# Side-chain swaps in a minibinder against a Bacillota adenylate cyclase

The starting design was a 65-residue minibinder that lay against the exposed strands of an adenylate cyclase from Bacillota.

Target sequence: MGKEIEMKLLTTQAGCHRLFAARTVTKTALPVTEKRLSLKNIYYDTKDGALNRERMAYRVRVTNGSAYEATIKTKGTSTGGFSVRGEYTVPLKDETPVTEGFPPEVTRRLKDLLHGESLVPTVTITFVRHAMDLAAGKSRVELSLDEGIIESGDRSQSLREVEFELKEGDPAALFELVSHLAGEIPLYPEDRSKLERGLFLLAGKTPQESCDDAVKVPKTFADAARFLREILHDLGGFFNGTGKKAPIADRLILFADFWEEKALGGDEAARLREAAAHFETDDAAYLEEDLEEGRIAALLWQCLAKVYTKSHEEESYF

Starting binder: GEVKIRIRVSVPFGSDVTEEEVLEAAREYAADFGVEIPDDIEPSSIGLDNPGEVTYAYDFTIDLS

Computed backbone of the complex, before any changes:
């Protein structure tokens, strides 16, 4: 059993339609692994969010309309750089949440947090998961699309999540697959869980932006990889109407400077500066077209794949 | 199956953590909940959590029936 790495991404409605027909997918797909699941996740808490305040979650999952299970995810601990969490699942006969049947300490902690209050539904997420494995050289990656709806109170939001999970092989293959696919459909990182998205929707909150006041010049390839992921996240927010454009141009220029300083070659630095200029001049026609085309995101994913590889080589010298 | 348990240990990507250290962290956590992790268990997955921070998530899965 090897190490697995996964990436969660947002795409558009057109991206969902095109995903499994993309050349990156059709050339690498293992059709025998193809599956579709209908999933309904009902999250429960007290009316005042007692479980969420303690970083616990209670979920009932319905699979294909007929299989029911309850899962408690417990509060994690952090020790010496480790974060450890437990997830405890029991079968159910229907959607009714239970407070018994979990390990005794889990049951005790649940009851302590409830203080006699009832579990009520807070977020419901209904979606179809369409998944298959992709073969990338010696690496194997599971691709999945979650398409559906997040419902919280009387609010709702479309769910369009693409996930890549490295099953076997080199993490670099994962980034290479994403960079190629990003040339065919728009892809933006999503760091929130479905529950987090549902809770923000319930409270009427907007997603939190990355901090632009702490933008630092990347010095190492590991710093650069983190920096690029932040730009991609902010770009996704901007195009989805939840973020600001102001830090994007500056960060594109800083990364172009890094690319030149490290002598990574190609035309990437020139293309990054060109992209920054469109933000600086508020070129709305270009930026609106790029929402559908994903060209800036595609460039950033290509850069990230190379930087990730360089970060691995740098660590190997130690 | 009756009860399924998953203990997830997350560490920063590129850290020097051994699988023995990860397993021991999982055992210590599970013991606080009265759950024993088998000696010969192997991790099943590692996940990336978000674009601003890359972590490995080692999963240890136990099926109590």
């Amino acid at each position: 059993m090897g190490k697995e790495i996964e990436m969660k991404l947002l795409t558009t409605q057109a991206g969902c339609h095109r995903l499994f027909a993309a050349r990156t997918v059709t050339k690498t797909a293992l059709p025998v692994t193809e599956k579709r699941l209908s999933l309904k996740n009902i999250y429960y808490d007290t009316k005042d969010g007692a479980l969420n305040r303690e970083r616990m979650a209670y979920r009932v999952r319905v699979t294909n309309g007929s299989a029911y299970e309850a899962t408690i995810k417990t509060k994690g601990t952090s020790t010496g750089g480790f974060s450890v969490r437990g997830e405890y699942t029991v079968p159910l006969k229907d959607e009714t949440p239970v407070t018994e049947g979990f390990p005794p300490e889990v049951t005790r902690r649940l009851k302590d947090l409830l203080h006699g209050e009832s579990l009520v539904p807070t977020v419901t997420i209904t979606f179809v998961r369409h998944a298959m494995d992709l073969a990338a050289g010696k690496s194997r990656v599971e691709l999945s699309l979650d398409e559906g709806i997040i419902e919280s109170g009387d609010r709702s939001q479309s769910l369009r999540e693409v996930e890549f999970e490295l099953k076997e092989g080199d993490p670099a293959a994962l980034f290479e697959l994403v960079s190629h696919l990003a040339g065919e459909i728009p892809l933006y990182p999503e760091d929130r869980s479905k529950l987090e998205r549902g809770l923000f929707l319930l409270a009427g909150k907007t997603p939190q932006e990355s901090c632009d006041d702490a933008v630092k010049v990347p010095k190492t390839f590991a710093d650069a990889a983190r920096f690029l992921r932040e730009i991609l996240h902010d770009l996704g927010g901007f195009f989805n109407g939840t973020g600001k454009k102001a830090p994007i141009a500056d960060r594109l220029i800083l990364f172009a400077d890094f690319w030149e300083e490290k002598a990574l070659g190609g035309d990437e630095a020139a293309r990054l500066r060109e992209a920054a200029a469109h933000f600086e001049t508020d070129d709305a026609a270009y930026l609106e077209e790029d929402l559908e085309e994903g060209r800036i995101a595609a460039l950033l994913w290509q850069c990230l794949a190379k930087v990730y590889t360089k970060s691995h080589e740098e660590e190997s010298y130690f | 199956g009756e009860v399924k348990i998953r203990i997830r240990v997350s560490v920063p990507f590129g850290s020097d953590v051994t699988e023995e250290e990860v397993l021991e962290a999982a055992r210590e956590y599970a013991a606080d909940f009265g759950v024993e992790i088998p000696d010969d268990i192997e991790p099943s997955s590692i996940g990336l959590d978000n674009p601003g921070e890359v972590t490995y998530a080692y999963d240890f899965t136990i099926d109590l029936s």

The binder's first strand paired with the backbone of target Ser83, Arg85, Glu87 and Thr89, and its second with that of target Glu4 and Glu6. Binder Val9, Val11, Val17 and Ala25 gathered around target Phe82. From the binder's helix, Tyr29 hydrogen-bonded to target Thr74 and the Lys75 backbone, while Phe33 rested against target Thr74, Glu105, Val106 and Arg109.

All structures, and every verdict on whether a swap strengthened, weakened or maintained binding, came from computation rather than measurement. Each step modified the best design so far, called the template, and was compared with it.

## 1. Glu21Tyr

Glu21Tyr left predicted binding about the same and was not kept. In the binder's helix, glutamate had only grazed target Phe82, whereas tyrosine packed against it. Several binder residues already surrounded that ring, so another may have added little.

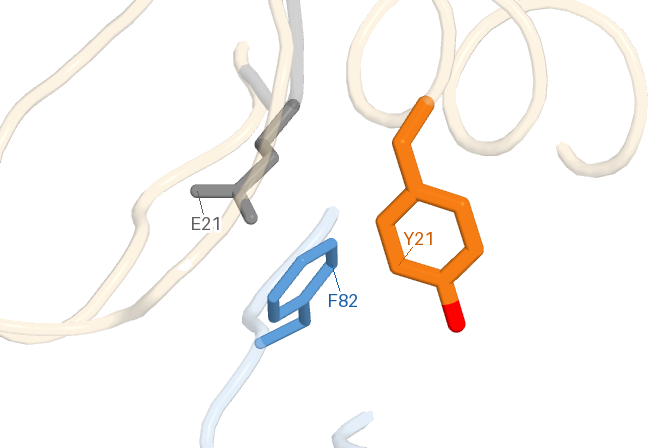
Glu21Tyr beside target Phe82, with the old side chain in gray, the new one in orange and the target in blue. These views use one predicted model apiece and draw its polar contacts as dashes; a bond that most other predictions lack is treated as absent in the text.

## 2. Phe33Trp

With Phe33Trp the modelled interface improved, and this variant became the template. The larger ring retained the helix's contacts with target Thr74, Val106 and Arg109 but gave up Glu105. Elsewhere, binder Pro51 met target Glu190. An indole offers more surface to bury, although these contacts did not clearly explain the gain.

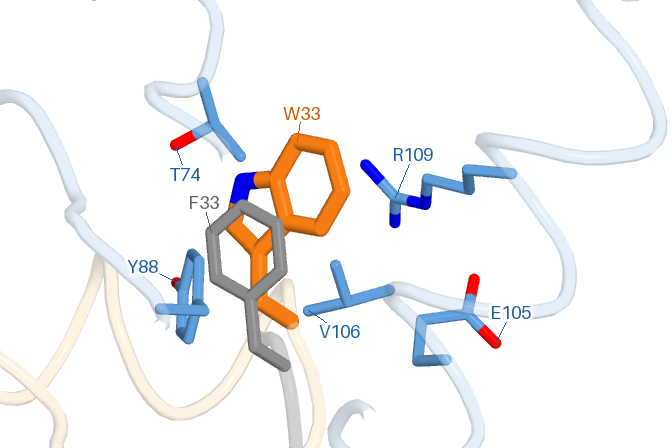
Phe33Trp among target Thr74, Tyr88, Glu105, Val106 and Arg109.

## 3. Gly47Thr

Gly47Thr ranked level with the template and was set aside. Threonine, in the second strand, leaned on target Glu6, while the backbone hydrogen bond to target Glu4 passed from binder position 47 to Leu48. Binder Asn50 gained a hydrogen bond to target Asp191, but binder Asp49 approached the like-charged Glu6, and binder Ser45 and Pro51 lost their packing. Gains and losses may have cancelled.

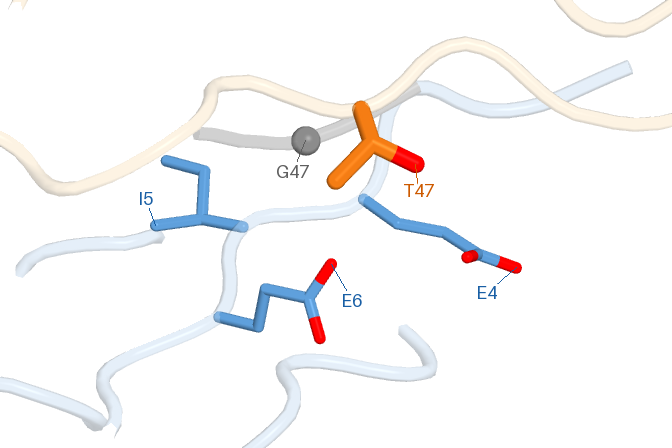
Gly47Thr alongside target Glu4, Ile5 and Glu6.

## 4. Phe13Glu

Predicted binding was much stronger with Phe13Glu, which was carried forward. This loop residue had skimmed target Ala222 and Glu315, and now only brushed target Lys3. The salt bridge to target Glu87 moved from binder Arg6 to Arg8, binder Leu64 reached target Phe102, and binder Glu21 drew back from target Phe82.

A charged side chain plausibly suited a largely unburied site better than an aromatic one, but such faint local contacts did not account for the size of the effect.

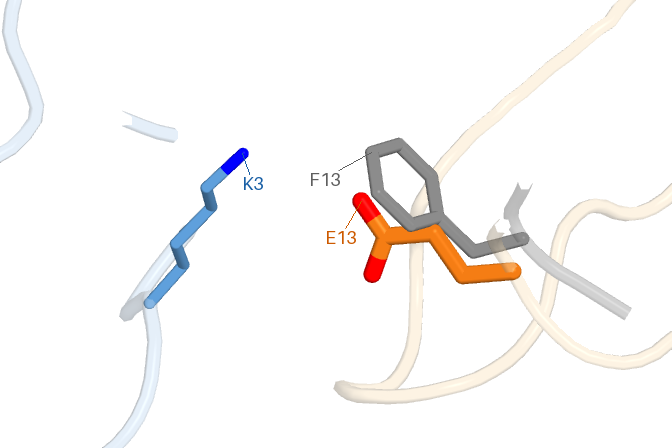
Phe13Glu near target Lys3, with the old binder superimposed on the new pose.

## 5. Ile5Val

Ile5Val made no appreciable difference to the ranking, so the template stood. Both residues packed against target Tyr88 from the first strand, suggesting that the smaller branched side chain was sufficient. Binder Ile62 and Leu64 also picked up target Pro103 and Pro104, respectively.

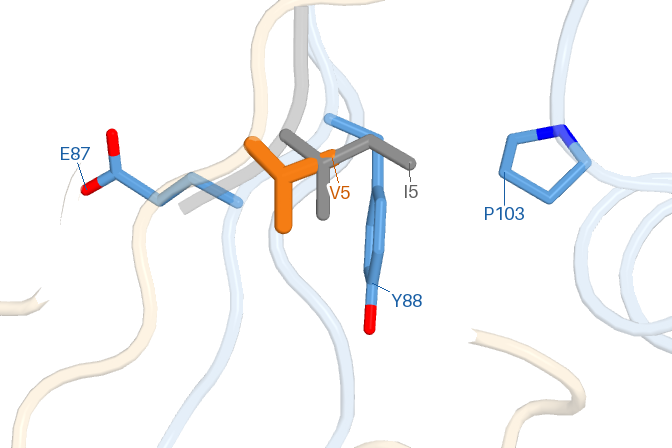
Ile5Val with target Glu87, Tyr88 and Pro103.

## 6. Arg8Ser + Gly47Thr

The calculation favored Arg8Ser + Gly47Thr, and both swaps entered the template. In the first strand, serine forfeited the salt bridge to target Glu87 but preserved the backbone bond to target Arg85 and now packed against that residue. Binder Gly47 had no persistent contact in the preceding template; threonine hydrogen-bonded to target Glu4 and touched Glu6. Binder Arg6, Ile62 and Leu64 gained packing, while binder Tyr29 lost target Thr77.

Removing a positive charge beside Arg85 may have helped, as may threonine's preference for strands. However, Gly47Thr had been neutral on an earlier template and Arg8Ser was not tested alone, so neither could take sole credit.

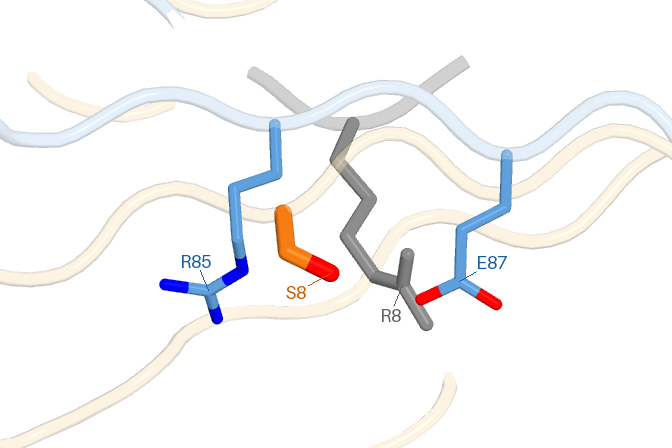
Arg8Ser opposite target Arg85 and Glu87.

## 7. Ile5Val

On the updated template, Ile5Val again left predicted binding essentially unchanged and was not adopted. Contact with target Tyr88 persisted, reinforcing the inference that isoleucine's extra carbon contributed little.

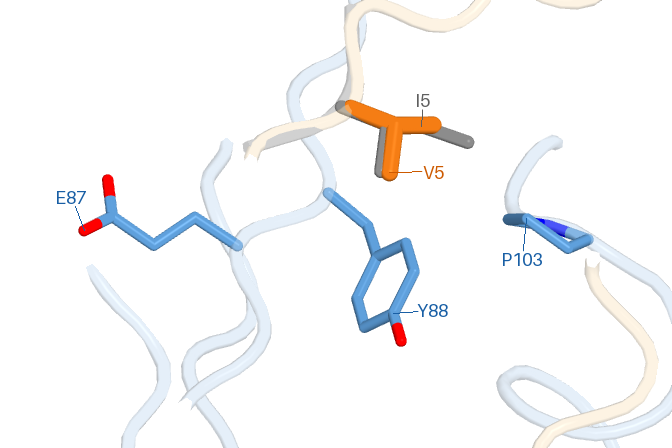
Ile5Val near target Glu87, Tyr88 and Pro103.

## 8. Arg6Gln

Arg6Gln was neither favored nor disfavored, and arginine stayed. Glutamine lost the packing against target Glu87 but maintained the backbone hydrogen bond to it. Strand pairing apparently mattered more here than a complementary charge.

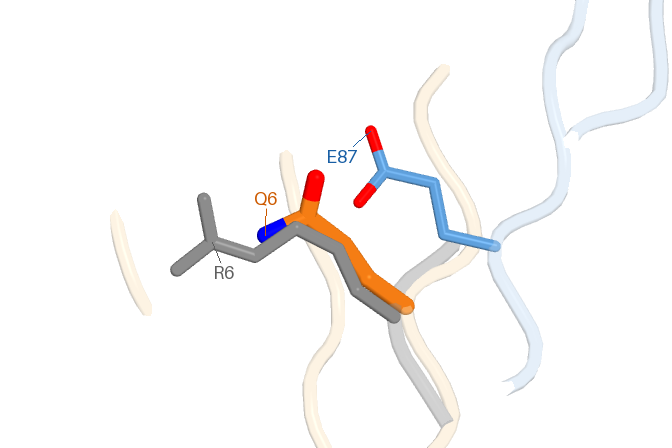
Arg6Gln across from target Glu87.

## 9. Glu2Pro

The modelled interface held steady with Glu2Pro, which was not retained. At the start of the first strand, glutamate had made glancing contact with target Thr89, Val90 and Pro91. Proline settled against Pro91, but binder Ile62 lost target Pro103, perhaps offsetting the new nonpolar contact.

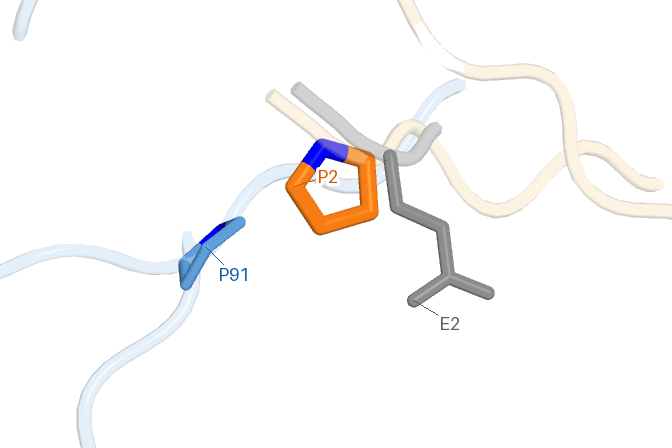
Glu2Pro next to target Pro91.

## 10. Glu13Asp

Glu13Asp ranked alongside the template without replacing it. The loop glutamate had no stable partner by this stage, whereas the shorter aspartate formed a salt bridge with target Lys3, which binder Val54 also contacted. Surface salt bridges compete with water, which may explain why this one brought no advantage.

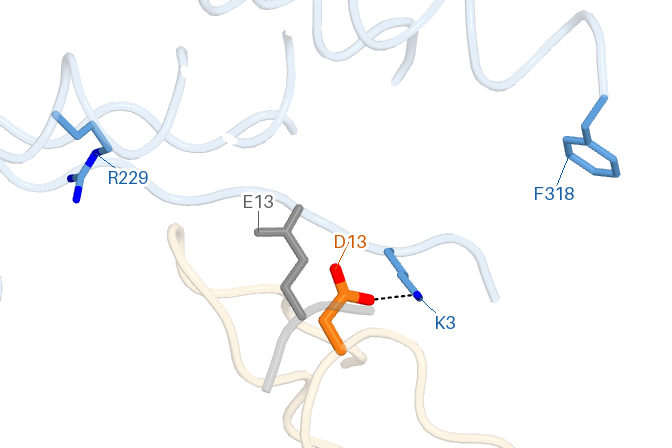
Glu13Asp with target Lys3, Arg229 and Phe318.

## 11. Gly14Ser

Gly14Ser was predicted to preserve binding, and the template kept glycine. Neither residue engaged the target consistently from this loop, leaving the added hydroxyl without an evident role. Binder Ala25 slipped away from target Phe82 at no apparent cost.

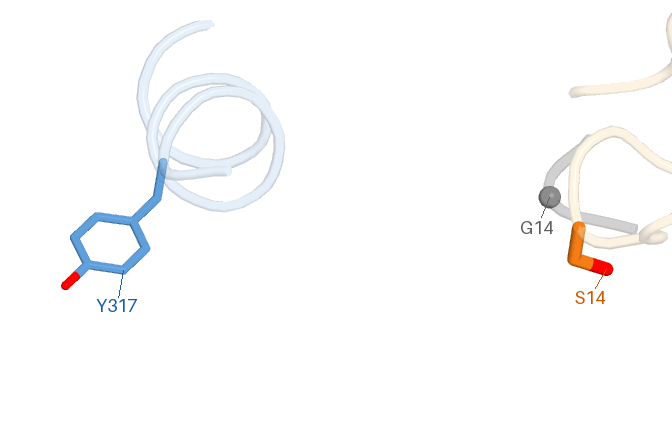
Gly14Ser shown with target Tyr317.

## 12. Trp33Phe

The reversion Trp33Phe ranked about equally, so tryptophan remained. Phenylalanine held target Thr74, Val106 and Arg109 but not Met56, which tryptophan reached in this template. Binder Ser10 lost its hydrogen bond to target Arg85, and binder Ile46 and Ile62 parted from target Met1 and Pro103. The advantage of tryptophan in step 2 therefore seemed to depend on the rest of the design.

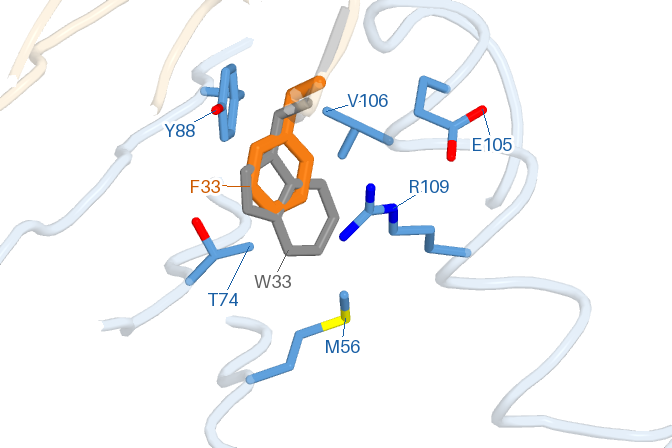
Trp33Phe among target Met56, Thr74, Tyr88, Glu105, Val106 and Arg109.

## 13. Ile5Val + Glu28Ala

Predicted binding hardly moved with Ile5Val + Glu28Ala, and neither swap was kept. Valine once more preserved the contact with target Tyr88. In the binder's helix, Glu28 had only just reached target Thr79 and alanine made no lasting contact, so there was probably little to lose.

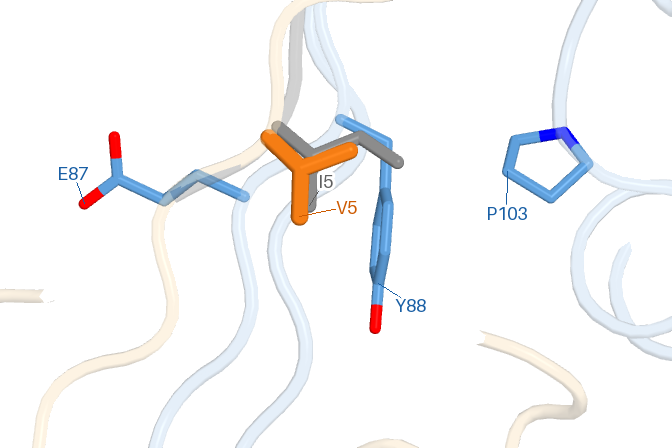
Ile5Val, from the paired swap, with target Glu87, Tyr88 and Pro103.

## 14. Val11Trp + Tyr56Ile

Val11Trp + Tyr56Ile gave a comparable modelled interface, leaving the template in place. Tryptophan, like valine, met target Phe82 from the first strand, and binder Glu21 and Val22 joined it. Position 56, in the third strand, had no regular target contact before or after. As in step 1, more packing around Phe82 came without a higher ranking.

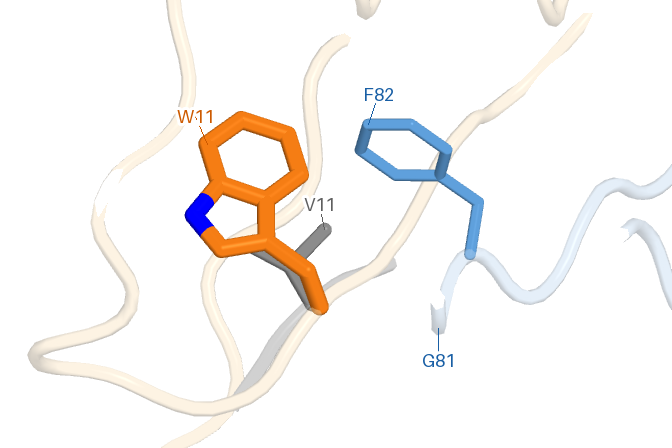
Val11Trp beside target Gly81 and Phe82.

## 15. Val9Gln

Val9Gln was predicted neither to boost nor to diminish binding, and was not carried forward. This first-strand position exchanged packing against target Phe82 and Val84 for a hydrogen bond to target Ser78. Binder Pro12 came into contact with Phe82 as binder Ala25 left it. The new interactions may have compensated for the lost nonpolar ones.

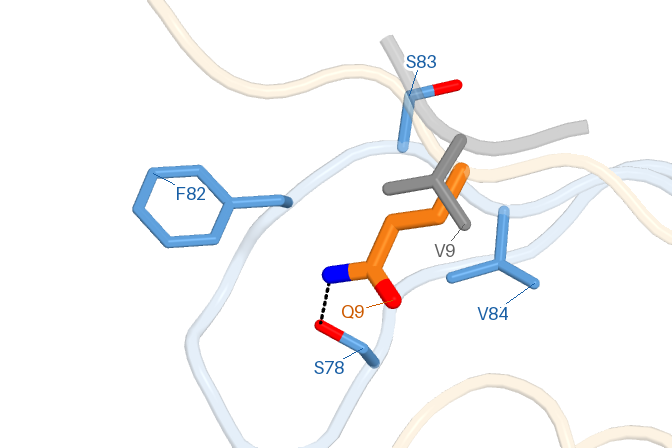
Val9Gln among target Ser78, Phe82, Ser83 and Val84.

## The best design and what the target prefers

The best design was the template from step 6, carrying Arg8Ser + Phe13Glu + Phe33Trp + Gly47Thr. It ranked far higher than the start, and its interface was predicted with confidence.

Final binder: GEVKIRISVSVPEGSDVTEEEVLEAAREYAADWGVEIPDDIEPSSITLDNPGEVTYAYDFTIDLS

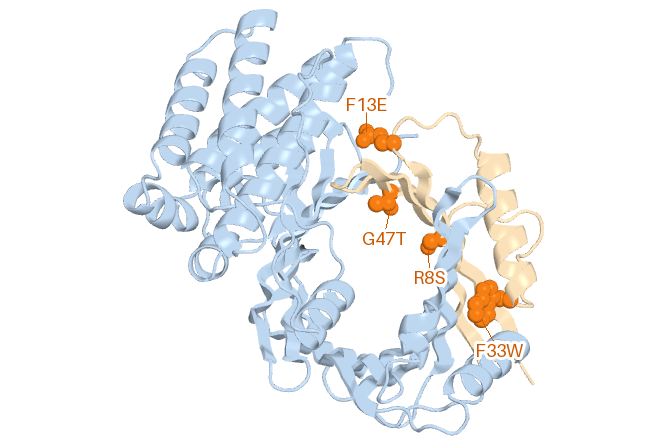
The final complex, with the target in pale blue, the binder in pale orange and the side chains that differ from the start as orange spheres.

The predictions favored a binder that paired with two target strands: binder positions 4, 6, 8 and 10 along target Ser83 to Thr89, and positions 46 and 48 along target Glu4 to Glu6. Small polar residues at 8 and 47 were favored in combination. Branched nonpolar residues at 3 and 5 covered target Tyr88, with isoleucine or valine serving equally at 5, while binder positions 9, 11, 17 and 25 formed a tolerant, nonpolar pocket for target Phe82.

On the binder's helix, an aromatic ring at 33 suited target Thr74, Val106 and Arg109, with tryptophan matching or exceeding phenylalanine. Binder Tyr29 supplied hydrogen bonds and Asp32 a salt bridge to Arg109, although neither was varied.

The clearest thing to avoid was phenylalanine at binder loop position 13, where glutamate was strongly favored and aspartate later did as well. Extra bulk around target Phe82 and an added surface salt bridge brought no predicted benefit.